A nanobody against a bacterial CheW-like protein

The nanobody covers a surface of the CheW-like protein made of a proline-containing loop, several neighbouring strands and the end of the C-terminal helix. Nonpolar side chains lie there alongside charged groups and exposed backbone.

The target sequence is: MAEQCQMHENLSEILQTVKQQDQQEQIIEIEEKFIQLVIILLAEHYYAFYGSAIKEIVTVPEIAYVPGMPDYILGVIYIRGDIESVLDLRRILKLPQNVMTKRSRIIIGEAAELRSGLLVDSVEDVLEIPEDQISASSAILDEDRAGYIRGESSYKGKELIILDIEKIFEKLFGH

The starting nanobody is: EVQLVESGGGLVQAGGSLRLSCVASGITLSRHLNAWYRQPPGNERDWVATILNGQIIYADSVKGRFTVSRDNAKNTLYLQMNSLEPEDTATYYCWDHQSKIWGQGTLVTVSS

Backbone model:
């Protein structure tokens, strides 16, 4: 049976069709929007980025030191002949420092023509959620993290803080 | 042979401006990490600014006063220095990360 418009058939079928079309119209009128999230770990807590800001995720190669740069820049890496800086996200967010492991990953983010790698403890999941499951931050946030947060949700029954790659890059790379 | 040659240094009064150039030969600077460093008299070489992927990071001491740019067609890195202070007095060096080559330096002296 066509999902659209047989509205002129008979009244009782029209009423049941209207109920089904109300569900269809609600789907169409709601314009439900899904957001892809990449779930990561930092200092044993869940964070996420919007997938739209991620170009790729790579294993951690040797990071080449560049003398004198700010301490939140670990150094640089080479990806297919291109050089990328690597940001220490734990230091940027004022989290406890730790050593890299085999689970560590570098997420290459790009937003508003800014690009850099972000070192994370691990990548846990990639999923899509409805945009209405992302709430504005209601938690008491310290000054060091508040400017980087896009919103909050939950993951595996725990708090999930969604970071804004564009805000991170804008605060670090330009005016 | 890979070479970086700085120029544009000189004597300038406090509050003045200078533009330094670093011309590269034997390598192409586009897509490279390039940086400016400076060595004040009697002191260690300090980082000034880095350009990577068109993005620039400045040392706090020069932010807002210095501007880095690169002209890939001329294979030249620039440092525009405005609002110069006597503390900016140093020999300025150009650096290319990929080749590990320093320039010879150009002296900037800022008088009060």
């Amino acid at each position: 049976m066509a999902e659209q418009c047989q509205m002129h058939e008979n009244l009782s079928e029209i009423l049941q069709t209207v109920k089904q079309q109300d569900q269809q119209e609600q789907i169409i009128e709601i314009e439900e929007k899904f957001i892809q999230l990449v779930i990561i770990l930092l200092a044993e807590h869940y964070y996420a980025f919007y997938g739209s800001a991620i170009k790729e995720i790579v294993t951690v190669p040797e990071i080449a030191y560049v003398p004198g740069m700010p301490d939140y820049i670990l150094g640089v890496i080479y990806i297919r002949g291109d050089i990328e800086s690597v940001l220490d996200l734990r230091r940027i967010l004022k989290l406890p420092q730790n050593v890299m492991t085999k689970r560590s990953r570098i997420i290459i983010g790009e937003a508003a023509e800014l690009r850099s790698g972000l070192l994370v403890d691990s990548v846990e999941d990639v999923l899509e959620i409805p945009e209405d499951q992302i709430s504005a931050s209601s938690a008491i946030l310290d000054e060091d993290r508040a400017g980087y947060i896009r919103g909050e949700s939950s993951y595996k029954g725990k708090e999930l803080i969604i970071l804004d790659i564009e805000k991170i890059f804008e605060k670090l790379f330009g005016h | 042979e890979v070479q970086l040659v700085e120029s544009g240094g000189g004597l300038v009064q406090a509050g003045g401006s200078l533009r330094l150039s670093c011309v590269a030969s034997g390598i192409t600077l586009s897509r490279h990490l390039n940086a400016w460093y400076r060595q004040p008299p009697g002191n260690e070489r300090d980082w000034v600014a880095t350009i990577l992927n068109g993005q620039i990071i400045y040392a706090d001491s020069v932010k807002g006063r210095f501007t880095v740019s690169r002209d890939n067609a001329k294979n030249t890195l620039y440092l525009q220095m405005n609002s110069l202070e006597p503390e900016d007095t140093a020999t300025y060096y150009c650096w290319d990360h990929q080749s590990k080559i320093w320039g010879q330096g150009t002296l900037v002296t800022v008088s009060s």

Residues are numbered sequentially along each chain, without an antibody numbering scheme. All structures and changes in binding described here are computed, and none is measured in the laboratory. Each step makes one or two swaps in the parent sequence, meaning the best design so far, and is compared with it.

The first step is I57→Y in the nanobody's CDR2, and under this variant the predicted interaction is strongly disfavoured. Isoleucine rests against the target's P70 and F173. Tyrosine keeps F173 and reaches M69 and I73, but loses P70. This nonpolar patch probably suits a compact aliphatic group better than a long ring with a polar tip. The parent sequence stays.

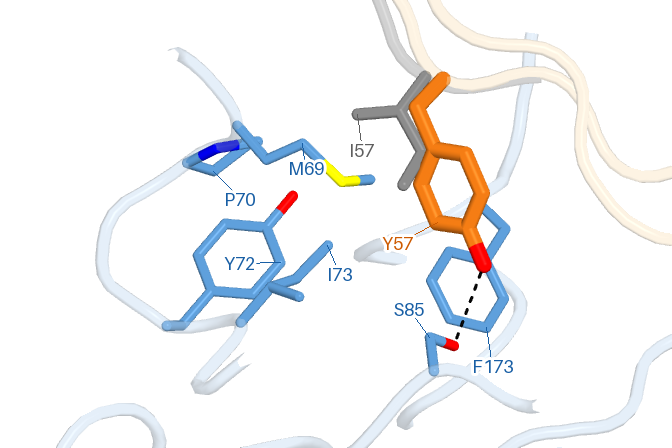
I57→Y near the target's M69, P70, I73 and F173, with the old side chain gray, the new one orange and target residues blue. Dashes in these pictures mark polar contacts in a single prediction; the text counts only contacts that most of the models share.

Introduce L52→V, also in CDR2, and the result is no real shift in predicted binding. Leucine lies against the target's I83 and S85, while the shorter valine touches only I83. The S85 contact seems to add little, and leucine remains.

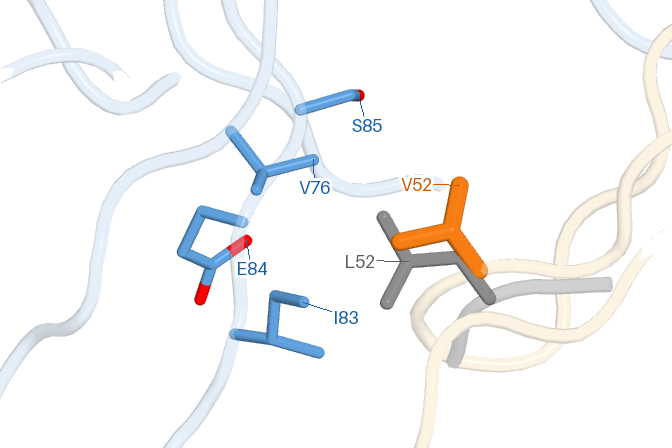
L52→V beside the target's I83, E84 and S85.

The CDR2 swap T50→V is predicted to lower affinity sharply. Both side chains contact the target's M69, and the nanobody's W95 even gains a contact with the target's P67, so the contacts do not explain the loss. Valine has threonine's shape without its hydroxyl, which may therefore matter. Threonine is kept.

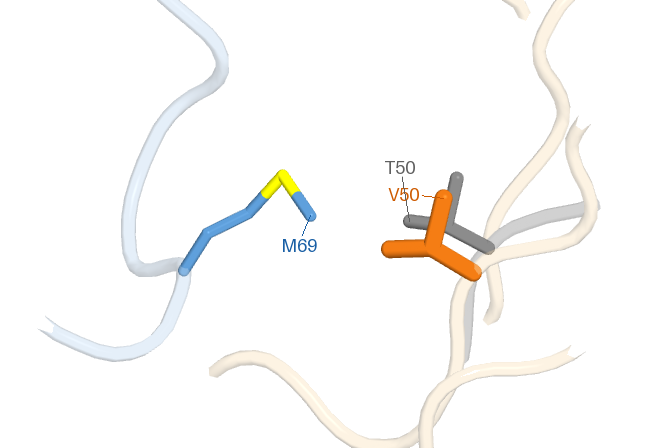
T50→V next to the target's M69.

Pairing R31→K in CDR1 with I56→P in CDR2 impairs modelled binding. Arginine forms a salt bridge with the target's D82, whereas lysine, despite its positive charge, only grazes I83. Position 56 skims the target's F173 before and after, and nearby contacts rearrange. Either the lost bridge or proline's constraint on the backbone could be responsible, and neither swap is adopted.

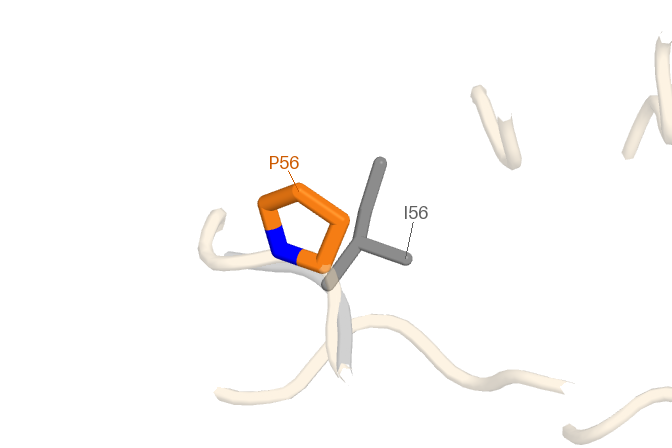
I56→P, with no target residue close enough to be drawn.

With Q55→N and I56→T together in CDR2, predicted affinity is higher. Asparagine preserves glutamine's contact with the target's L114 and its hydrogen bond to the backbone of R115, and trades packing against R115 for packing against F173. Threonine donates or accepts a hydrogen bond at the backbone of F173, a residue that isoleucine hardly reaches. Short polar side chains appear well matched to this exposed backbone, although the step cannot divide the credit. Both swaps enter the parent sequence.

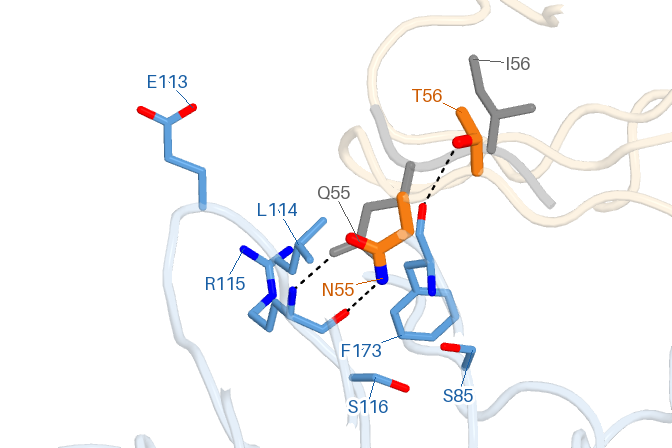
Q55→N and I56→T among the target's L114, R115 and F173.

What R31→E with I57→R does to predicted binding is reduce it greatly. The variant has no reliable docked arrangement, so its contacts cannot be read. In the parent sequence, R31 pairs with the target's D82 and I57 lies against P70, I73 and F173. An acid facing an acid and a charge in a nonpolar patch are both plausible causes, and the pair is set aside.

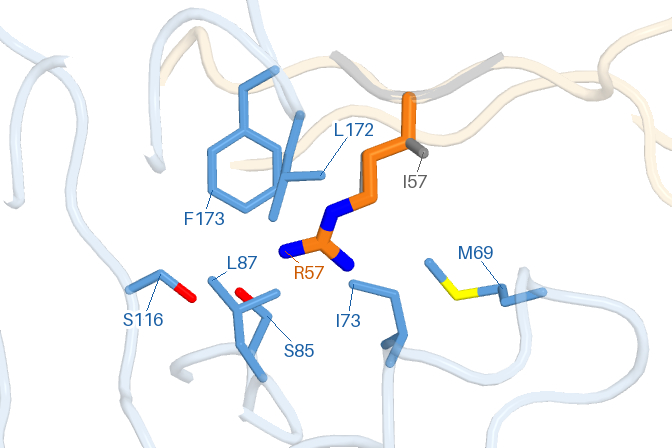
I57→R laid onto the parent sequence's pose, near the target's M69, I73, L172 and F173.

Under G54→S in CDR2, the modelled interaction is favoured. Glycine only brushes the target's L114, while serine sits against E113. The nanobody's N53 loses its hydrogen bond to the backbone of the target's I83, evidently an affordable loss. A small polar side chain may fill space that glycine leaves empty, or steady the turn. Serine is carried forward.

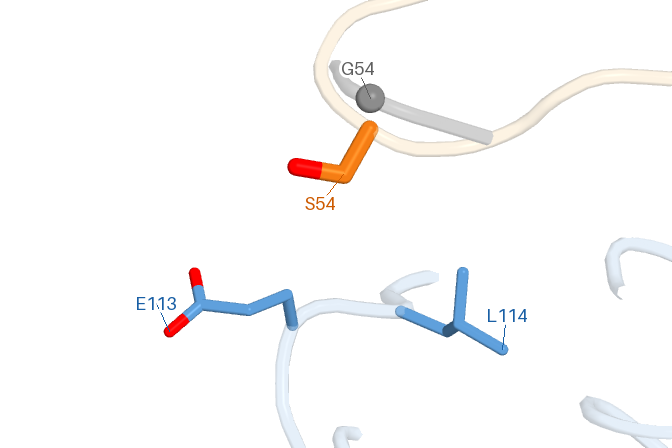
G54→S beside the target's E113 and L114.

Introducing R31→E and L52→T brings a steep decline in predicted binding. Glutamate puts a negative charge near the target's D82, turning attraction into likely repulsion. Threonine scarcely meets the target's I83, where leucine covers I83, E84 and S85. The nanobody's T56 also loses its hydrogen bond, and I57 its contact with the target's P70. Since valine is tolerated at 52, charge reversal is the likelier culprit, though threonine's polarity could contribute. The parent sequence stands.

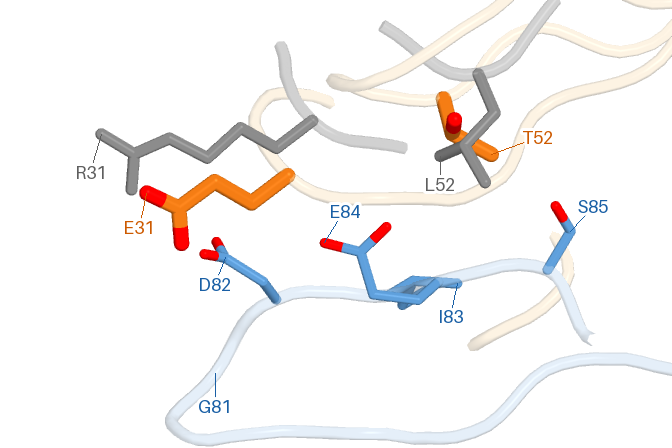
L52→T and R31→E along the target's D82, I83, E84 and S85.

The variant combining L33→E in CDR1 with I57→M is predicted to be strongly affinity-lowering. No dependable complex emerges. In the parent sequence, L33 touches the target's V66 and I57 occupies the patch around P70, I73 and F173. Placing a carboxylate against valine is probably costly, and flexible methionine may fit less well than isoleucine, but the effects cannot be separated. Neither is kept.

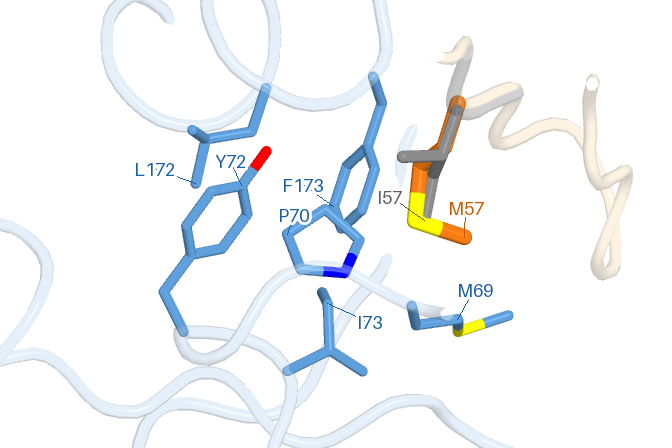
I57→M near the target's M69, P70, I73 and F173.

The reversion N55→Q weakens computed binding. Both amides hydrogen-bond to the backbone of the target's R115, but glutamine leans on L114 instead of F173. The nanobody's S54 also loses its contact with the target's E113, and T56 its hydrogen bond to F173. One extra methylene apparently displaces the neighbouring residues. This single swap shows that asparagine is preferred in the present loop, and it stays.

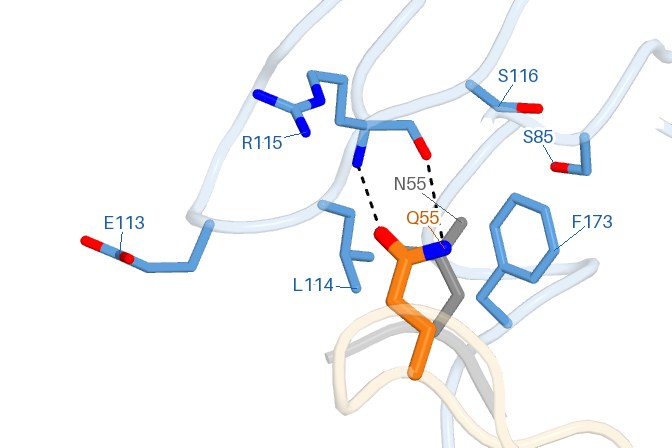
N55→Q among the target's E113, L114, R115 and F173.

With H97→F in CDR3, predicted affinity rises. Histidine contacts only the target's V76, whereas phenylalanine spans A64, V66, V76 and Y78. The nanobody's Y37 and W95 also gain packing against the target's P67. A larger ring without polar nitrogens probably covers this hydrophobic surface more fully. F97 joins the parent sequence.

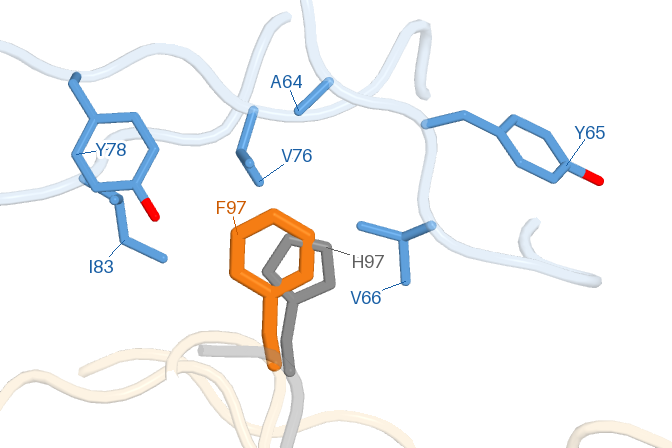
H97→F against the target's A64, V66, V76 and Y78.

The effect of F97→L is to reduce predicted binding. Leucine retains the target's V66 and V76 but falls short of A64 and Y78. Hydrophobicity alone seems insufficient without the breadth of the ring, so phenylalanine remains.

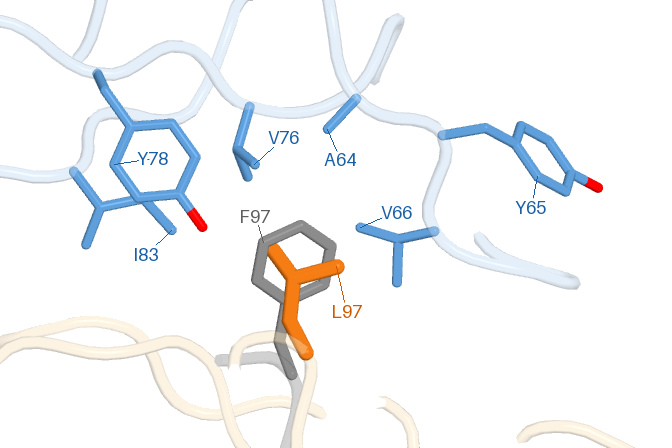
F97→L facing the target's A64, V66, V76 and Y78.

Under R31→Q combined with the CDR3 swap Q98→F, the modelled interaction is heavily disfavoured. Neutral glutamine at 31 gives up the salt bridge to the target's D82 and finds no lasting partner. At 98, glutamine only skims the target's Y78 and I83, and phenylalanine only Y78. The likely problem is a lost ion pair with no useful packing in return, though the new ring may carry its own cost. Both swaps are dropped.

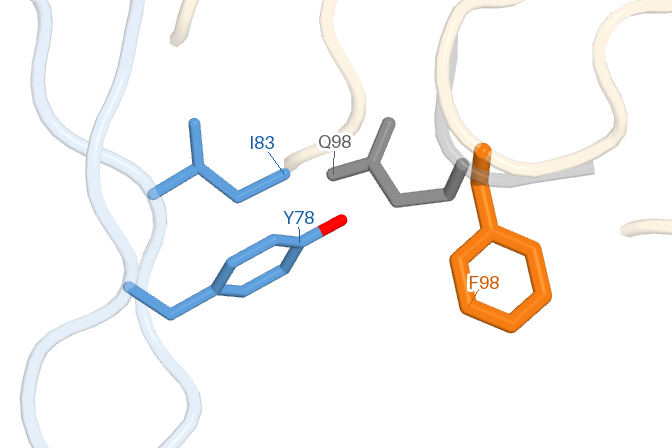
Q98→F near the target's Y78 and I83.

Introduce L33→Y and predicted binding falls a long way. Tyrosine adds the target's M69 and V76 to leucine's contact with V66. However, the nanobody's Y37 and W95 lose their packing against the target's P67, and F97 loses A64 while gaining I83. The bulky ring seems to win contacts by pushing its neighbours out of place. Leucine is retained.

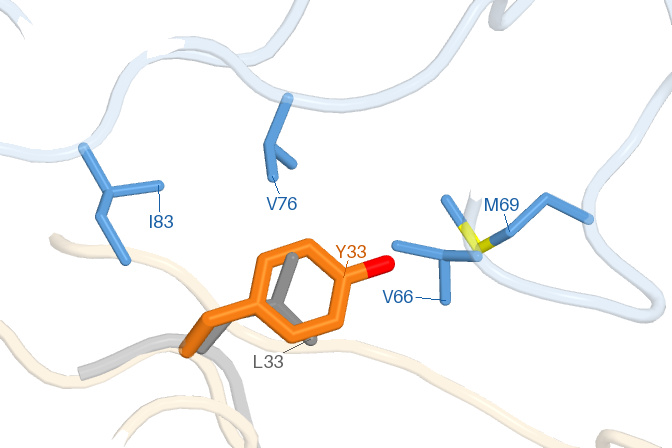
L33→Y among the target's V66, M69, V76 and I83.

L33→Y together with I57→A is predicted to lower affinity greatly. The binder has no trustworthy placement, so new contacts are unknown. Tyrosine at 33 is already damaging alone, and alanine is probably too short to reproduce isoleucine's packing against the target's M69, P70, I73 and F173. The parent sequence is unchanged.

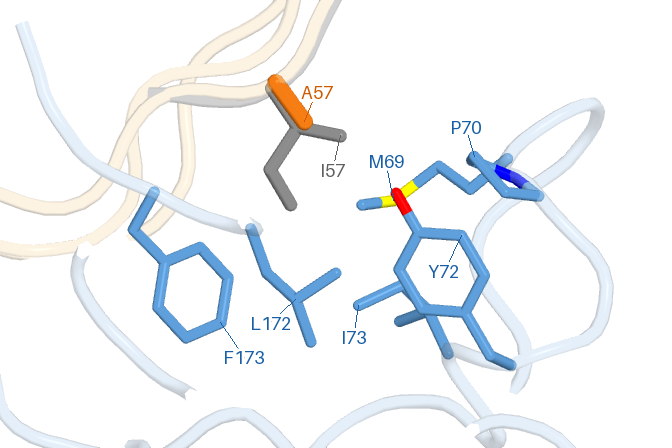
I57→A laid onto the parent sequence's pose, near the target's M69, P70, I73 and F173.

The combination of L52→I and F97→L impairs predicted binding. Position 52 moves from the target's I83 and E84 to S85, and leucine at 97 makes only glancing contacts where phenylalanine packs broadly. The nanobody's S54 loses the target's E113, and T56 exchanges its hydrogen bond to F173 for a backbone one to G174. F97→L is unfavourable by itself and could account for the result, leaving isoleucine's role uncertain. Neither swap is taken up.

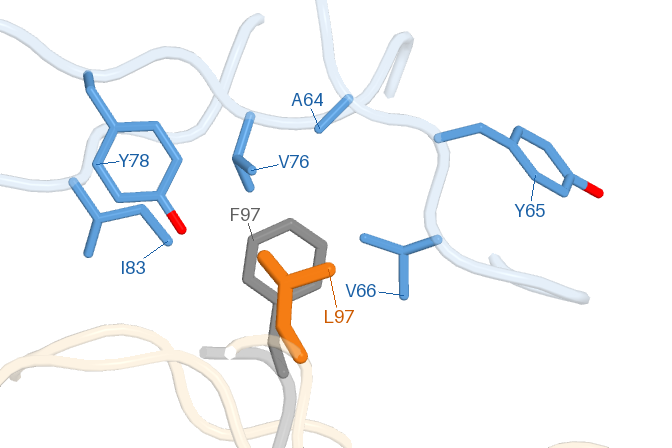
F97→L near the target's Y65, V76, Y78 and I83.

The best design overall carries G54→S, Q55→N, I56→T and H97→F. It is predicted to bind much better than the starting nanobody, with a confidently modelled interface.

Its sequence is: EVQLVESGGGLVQAGGSLRLSCVASGITLSRHLNAWYRQPPGNERDWVATILNSNTIYADSVKGRFTVSRDNAKNTLYLQMNSLEPEDTATYYCWDFQSKIWGQGTLVTVSS

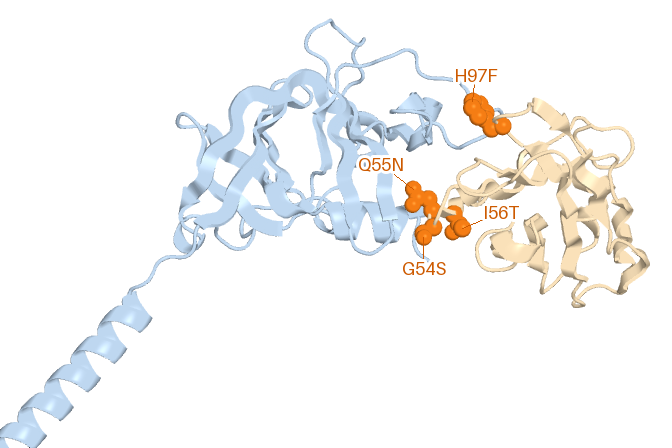
The whole final complex, with the target pale blue, the binder pale orange and the side chains that differ from the start as orange spheres.

For this target, the predictions favour two well-fitted hydrophobic contacts bordered by polar ones. The binder's position 97 does best with a broad nonpolar ring over the target's A64, V66, V76 and Y78, and position 57 with isoleucine against M69, P70, I73 and F173. The binder's L33, Y37, W47, T50 and W95 line the target's loop from V66 to P70, although only 33 and 50 are tested. Position 52 accepts leucine or valine, and small polar residues at 54 to 56 suit the target's E113 and the backbone of R115 and F173. Arginine at 31 is worth keeping opposite the target's D82, since every variant lacking it fares worse, albeit always alongside another swap. The predictions argue against tyrosine at 33 or 57, valine at 50, a longer amide at 55 and leucine at 97, and, less directly, against an acid at 31 or charges at 33 and 57.